# Side-chain swaps in a minibinder against FliS

The target was the flagellar protein FliS from a Gammaproteobacteria bacterium.

Target sequence: MNTNVAANAYRSVKRASIAEGSTPHSLISQLYIGAIDSIAVLINADTQNTQLRTHHINKSVAIINELQASLHRPDEDEIAGNLFSLYAYIVDQLQLERKNDNNADLQACLSILNSLQGAWSEITIAESSQ

Starting minibinder sequence: DLRDILERFSANPEEFRRALRSQLDRLENGDDDDDDEARRRVRRARRVVDAIDNGDDDFDFRRR

The two are predicted to dock like this:
Amino acid sequence: MNTNVAANAYRSVKRASIAEGSTPHSLISQLYIGAIDSIAVLINADTQNTQLRTHHINKSVAIINELQASLHRPDEDEIAGNLFSLYAYIVDQLQLERKNDNNADLQACLSILNSLQGAWSEITIAESSQ
Amino acid sequence: DLRDILERFSANPEEFRRALRSQLDRLENGDDDDDDEARRRVRRARRVVDAIDNGDDDFDFRRR
């Protein structure tokens, strides 16, 4: 009895995951959101909580490195090169934060990432409508 | 340098959106010379996303 209902529900969830959770657009969106969330935790973290801070620095650096790695021809395409430079700036700030350097500007990192995520979200809306 | 980039994108949001669309097209479709690389980028991105979802410590393991 329940196997037919469960199989159909499983198929529907798996199909939705493939269409939404596994598309390149969705993967990049999740990277932006993950980095934003992780850096927000850093901003609010107690500076003495070394374990929490190290975890979120490592997490956000890994996410930004993957965003950089996803760029197509950043050494040849001016716009991709500009995006690469923005990501490099964010990594630099996170490494300053790792060293407890007061010059780290994590708010600037969030501002850049929120702008990128917002613009990234807009390109899906345009494509989906047609 | 960085400030110039940010100012250009802020002043020209449609240009910025087109650039992001071009990057998305390369991830979705690749081109004939880079198709295997586009697939590898997508696989790597998925592994990082899976690590985020799992609350995993594998982040140091995923350098590329």
């Amino acid at each position: 009895m329940n196997t037919n209902v469960a199989a159909n529900a499983y198929r529907s969830v798996k199909r939705a995951s493939i269409a939404e959770g596994s598309t390149p657009h969705s993967l990049i969106s999740q990277l932006y959101i993950g980095a934003i969330d992780s850096i927000a935790v850093l901003i609010n973290a107690d500076t003495q909580n070394t374990q929490l801070r190290t975890h979120h620095i490592n997490k956000s650096v890994a996410i930004i490195n993957e965003l950089q790695a996803s760029l197509h021809r950043p050494d040849e395409d001016e716009i991709a090169g500009n995006l690469f430079s923005l990501y490099a700036y964010i990594v630099d700030q996170l490494q300053l934060e790792r060293k407890n350097d007061n010059n780290a500007d994590l708010q600037a990192c969030l501002s850049i990432l929120n702008s990128l995520q917002g613009a990234w979200s807009e390109i899906t809306i345009a494509e989906s409508s047609q | 340098d960085l400030r110039d980039i940010l100012e250009r994108f802020s002043a020209n949001p449609e240009e910025f959106r087109r650039a992001l669309r071009s990057q998305l097209d390369r991830l979705e479709n690749g081109d004939d010379d880079d198709d295997d690389e586009a697939r590898r980028r997508v696989r790597r991105a998925r592994r990082v996303v899976d690590a985020i979802d799992n609350g995993d410590d594998d982040f140091d393991f995923r350098r590329r």

All structures and effects on binding described here were computed from models of the complex, and none was measured.

## The binder's tail and helices 2 and 3

The first mutant carried R63K, in the binder's tail, where the arginine had no stable contact with FliS. Predicted affinity was essentially unchanged, and the starting design remained the running best. The lysine found no partner either.

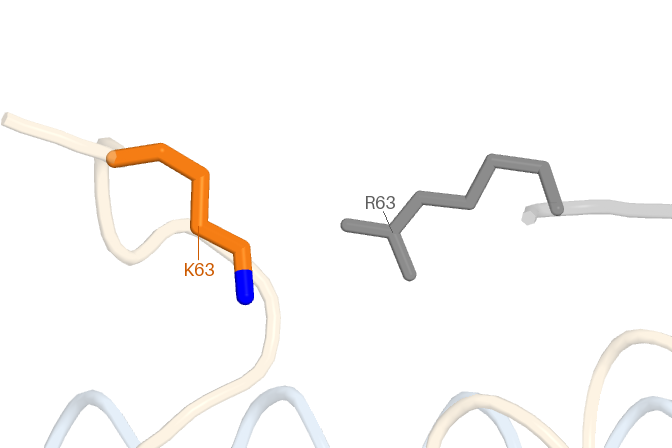
R63K, with the old binder laid onto the new pose, the old side chain gray and the new one orange; target residues, blue in the close-ups, are too distant to appear here. The close-ups each come from a single predicted structure, whose polar contacts are dashed; some don't hold up in repeat predictions, and the text doesn't count them.

In helix 3, R46V replaced an arginine that lay against target S22 and L27 and hydrogen-bonded to the backbone of that serine. Predicted binding was weaker. Valine touched target L27 and L31, but the binder shifted and the backbone hydrogen bond from its A45 to target E66 disappeared. The arginine's own hydrogen bond may have helped hold the helix in place.

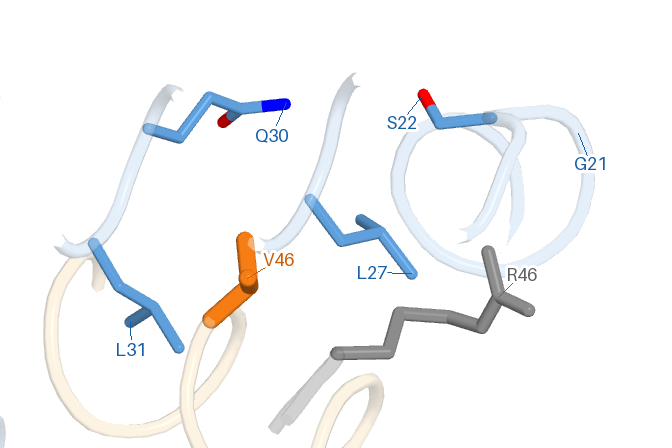
R46V beside target S22, L27, Q30 and L31.

Q23N shortened a helix 2 glutamine that contacted target L71 and H72 and hydrogen-bonded to the H72 backbone. The calculation strongly disfavored it. No reliable placement of the binder emerged, so it can only be inferred that the amide needed glutamine's extra reach.

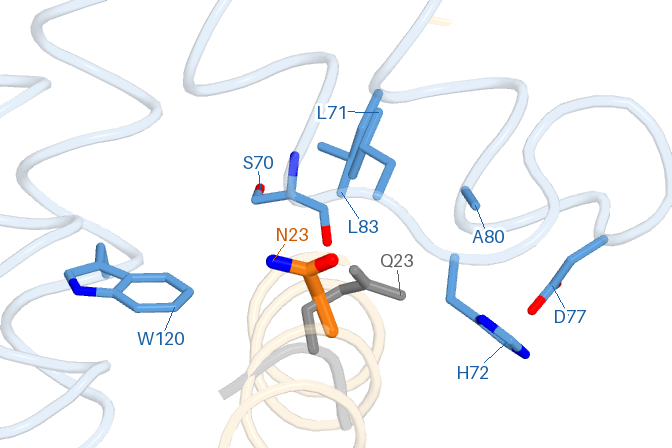
Q23N among target S70, L71, H72 and W120.

Binder R17, which rested on target I123, was swapped in R17Q. This made little difference to predicted affinity and was not kept. Glutamine only grazed target E122 and I123, suggesting that the arginine's packing had contributed little.

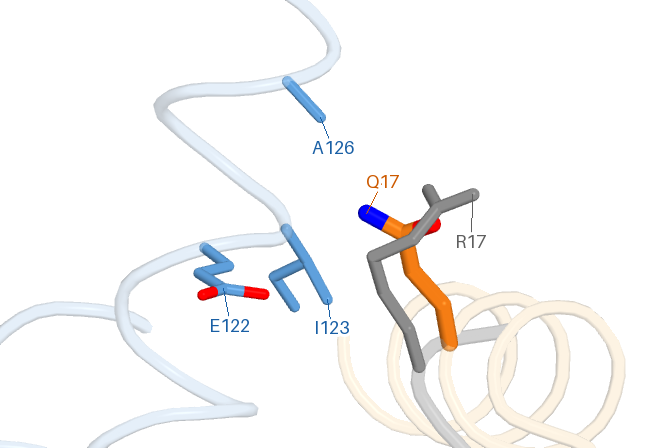
R17Q near target E122, I123 and A126.

R26L replaced a helix 2 arginine lying against target H72. The swap was expected to hurt. Leucine still touched H72, while target I123 traded binder L24 for R21. These contacts did not clearly explain the loss, although a long polar side chain may suit this spot better.

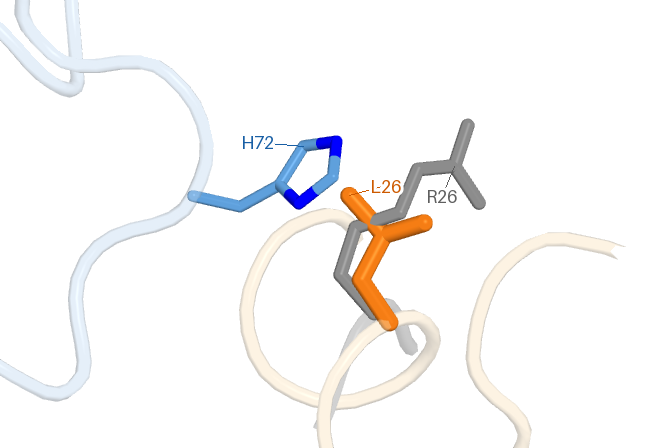
R26L next to target H72.

At the end of the same helix, E28T altered a glutamate in contact with target P24. Predicted affinity was lower. Threonine kept that contact, binder F61 gained target A62, and binder F9 lost target I79. No local cause was evident.

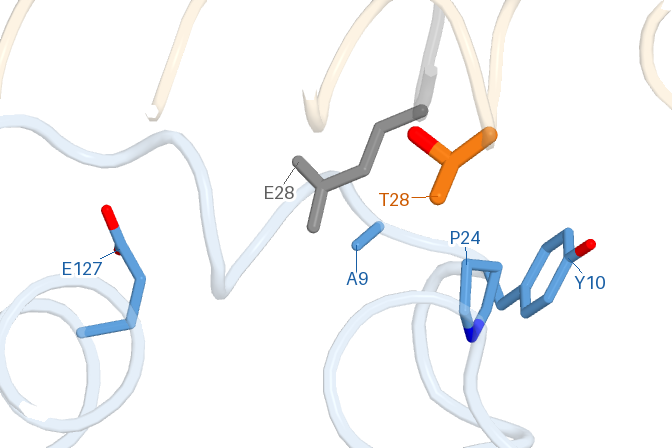
E28T with target A9, Y10, P24 and E127.

## Helix 1 and its neighboring helices

L2P put proline at the start of helix 1, where leucine had touched target L86 and Y89. Predicted binding was stronger, and this mutant became the running best. Proline sat against target Y89 and I112, and binder F16 gained target I79, although binder L6 lost target L86 and binder E15 approached the like-charged target E78. Proline is well tolerated in a helix's first turn, and its compact ring may have fitted this nonpolar patch better.

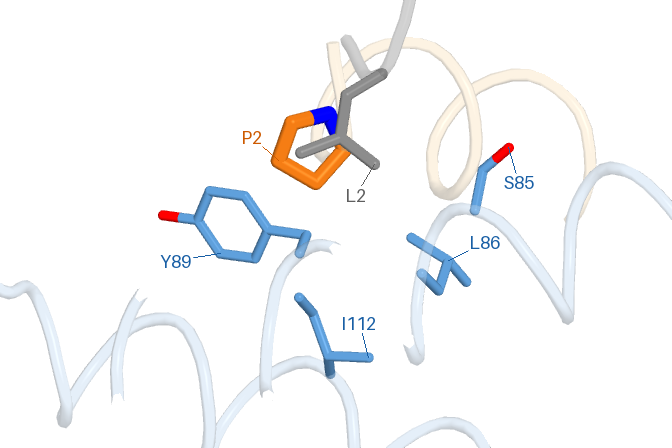
L2P beside target S85, L86, Y89 and I112.

One turn along, I5K exchanged an isoleucine that lay on target N82 and L86. It was disfavored by the calculation. Lysine reached both residues and target S85 as well, binder L6 regained target L86, and binder E15 no longer crowded target E78. The cost of placing a charge against leucine probably outweighed these apparent gains.

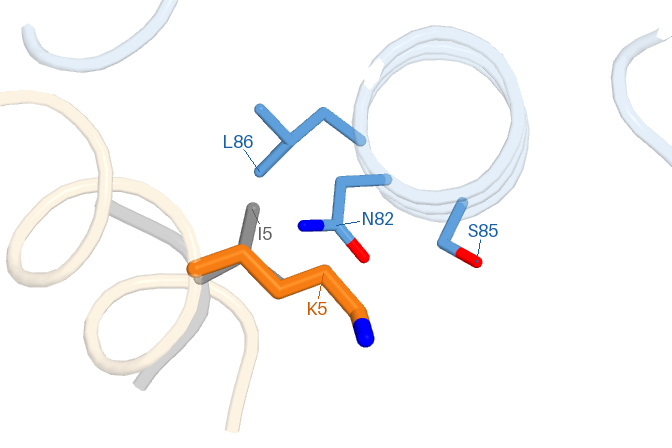
I5K with target N82, S85 and L86.

The next mutant combined E15H, L20I and R44W. Binder E15 had been close to target E78, L20 had nestled against target A119, W120 and I123, and R44 had formed a salt bridge with target E66. Predicted affinity was far lower. The complex could not be modelled with confidence, and no single swap could be blamed, though β-branching at position 20 and removal of the salt bridge were both plausible causes.

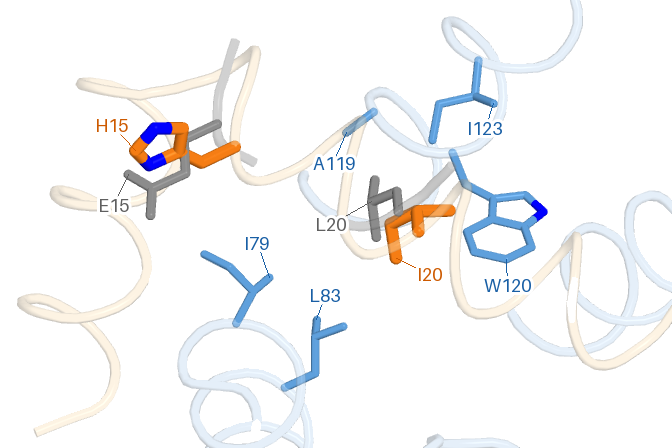
L20I and E15H with target I79, L83, A119, W120 and I123.

F16L trimmed a helix 2 phenylalanine that touched target I79 and A119. The calculation favored the swap, which joined L2P in the running best. Leucine contacted target L83 and A119, and binder F9 reached target L116. Binder R18 formed a salt bridge with target D77, and binder S22 hydrogen-bonded to target H72 as binder Q23 let go of it. A smaller hydrophobic side chain may have allowed its neighbors to settle more closely.

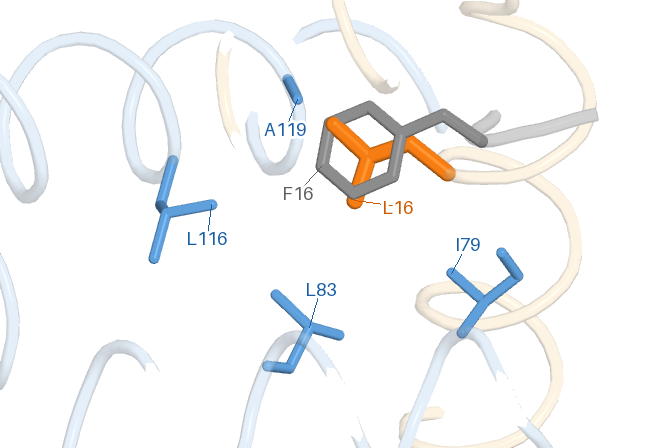
F16L among target I79, L83, L116 and A119.

Binder I5, still resting on target N82 and L86, was then changed by I5R. Predicted binding was much weaker. Arginine made no lasting contact, and binder F9 lost target I79 and L116, although binder Q23 recovered target H72. Taken with I5K, this suggested that the site suited a hydrophobic side chain better than a long cationic one.

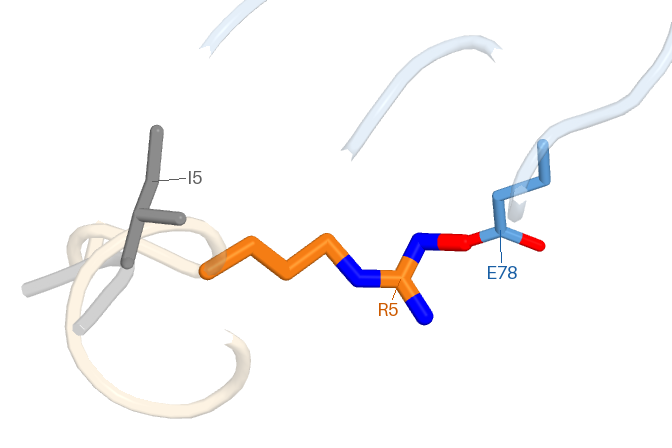
I5R near target E78, with the old binder laid onto the new pose.

## Helices 2 and 3 and the interface rim

R17K, V48L and D53E were introduced together. Binder R17 had touched target I123, V48 had lain against target L31 and I63, and D53 had only brushed target Q30. Predicted affinity was higher, and all three swaps entered the running best. K17 added a salt bridge to target E122, L48 spanned target L31, A62 and E66, and E53 remained marginal. Binder D56 also engaged target H55 and K59, while binder A45 lost target E66. The new charge pairs and the larger leucine could each have contributed, but their effects were not separated.

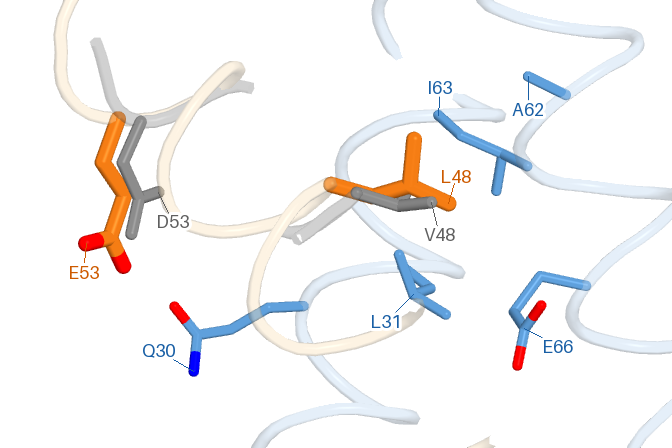
V48L and D53E with target Q30, L31, A62, I63 and E66.

D50E lengthened a helix 3 aspartate that had no regular partner on FliS. The calculation was indifferent, and the running best stood. Glutamate reached target A19, and binder R46 hydrogen-bonded to the backbone of target E20, but these contacts were perhaps too peripheral to matter.

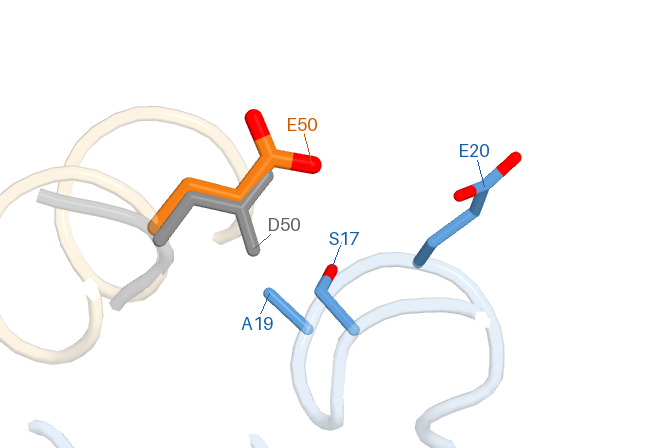
D50E near target S17, A19 and E20.

In the tail, R62L replaced an arginine that touched target N58. Predicted binding stayed about level, and the swap was not retained. Leucine had no stable contact, and binder D56 lost target H55 and K59. Binder F59 came to rest on target K59 and A62, possibly compensating.

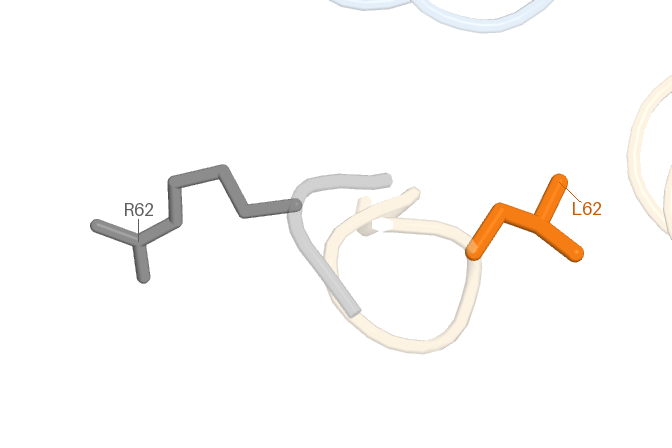
R62L, with the old binder laid onto the new pose and no target residue near enough to draw.

Q23Y placed an aromatic ring where binder Q23 now hydrogen-bonded to target S70 and also contacted target L71 and W120. It was expected to hurt considerably. Tyrosine hydrogen-bonded to the backbone of target S70 and H72 and pressed against target L71, A80, L83 and W120. New salt bridges formed elsewhere, yet binder F9 lost target I79, N82 and L83. The ring probably won its contacts at the expense of F9, and together with Q23N this pointed to a narrow size preference.

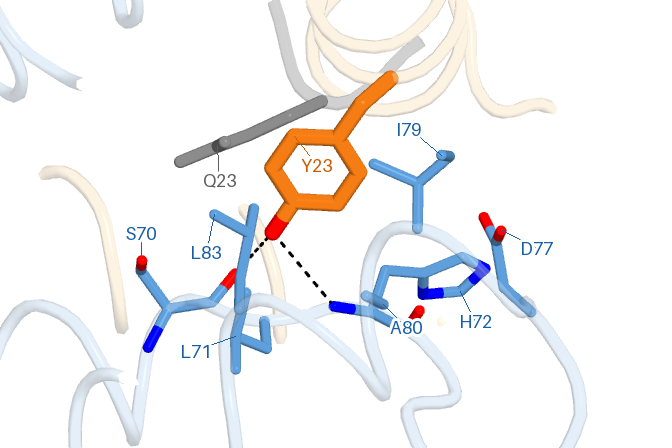
Q23Y among target S70, L71, H72, A80 and L83, with the old binder laid onto the new pose.

Another mutant combined E15D, D25F and D50E. Of the original binder residues, only E15 had a steady partner, target I79. Predicted affinity hardly moved, and none of the swaps was carried forward. D15 kept target I79, F25 found no partner, and E50 touched target A16 and A19. The added packing may have been offset as binder R8 lost its salt bridge to target E78 and binder D56 its hydrogen bond to target H55.

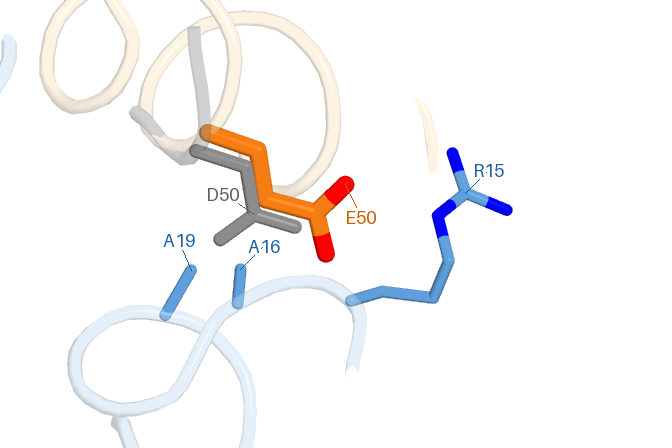
D50E beside target R15, A16 and A19.

D31E extended a binder loop aspartate that hydrogen-bonded to target H72. The swap was predicted to be neutral and was left out. Glutamate held no steady contact, which implied that the hydrogen bond was dispensable.

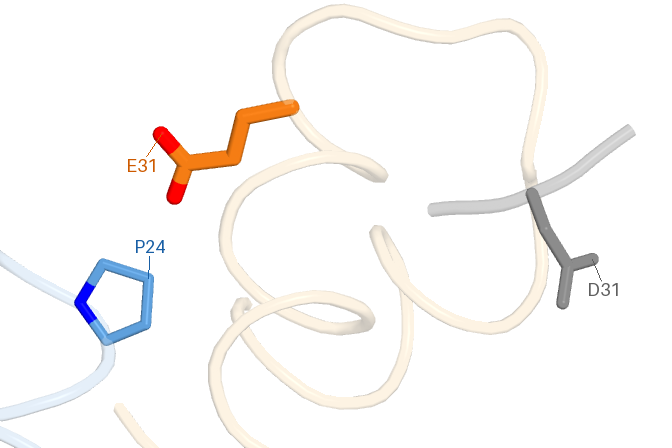
D31E near target P24, with the old binder laid onto the new pose.

S10K changed a helix 1 serine that made no consistent contact with FliS. Predicted binding was much the same, and the running best was unaltered. Lysine did not engage the target either, presumably because the position faced away from it.

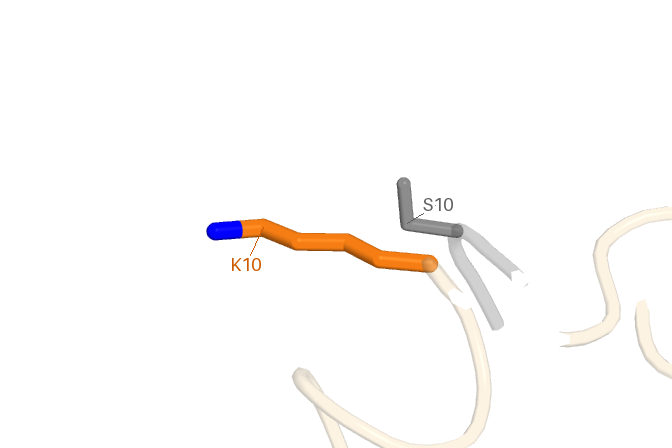
S10K, with no target residue close enough to be drawn.

## The whole interface

The best design overall carried L2P, F16L, R17K, V48L and D53E. Its predicted binding was far stronger than that of the starting design, and its interface was modelled with confidence.

Final sequence: DPRDILERFSANPEELKRALRSQLDRLENGDDDDDDEARRRVRRARRLVDAIENGDDDFDFRRR

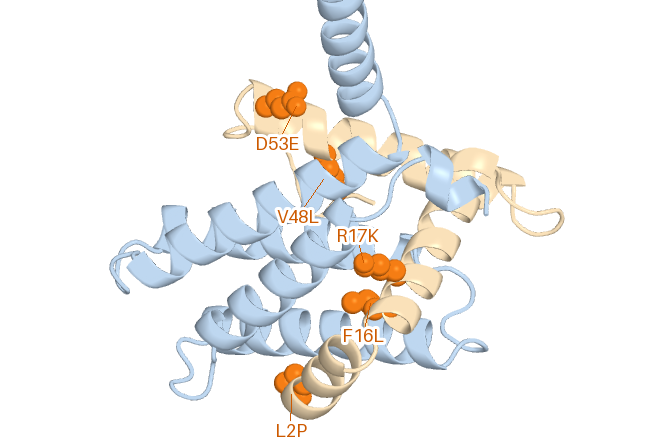
The final complex, with FliS pale blue, the binder pale orange and the side chains that differ from the start shown as orange spheres.

The predictions favored a binder that covered the nonpolar surface of FliS with closely fitted hydrophobic side chains. Binder P2 met target Y89 and I112, while binder I5, F9 and L16 covered target I79, L83, L86, L116 and A119, with leucine preferred to phenylalanine at position 16. Binder L20 and L24 lay against target W120, and binder L48 and V49 against target L31.

Among the binder's polar positions, the calculation preferred glutamine at 23, glutamate at 28 and arginine at 26 and 46, with both arginines hydrogen-bonding to the target backbone in the final model. Salt bridges added to the interface, including one from binder K17 to target E122, although K17 and L48 were favored only as part of a combined mutant.

The predictions argued against positive charge at binder position 5, a shorter or bulkier residue at 23, and aliphatic replacements for R26 or R46. Swaps at binder positions 10, 31, 50, 62 and 63 made little computed difference, and added contacts alone did not ensure higher predicted affinity.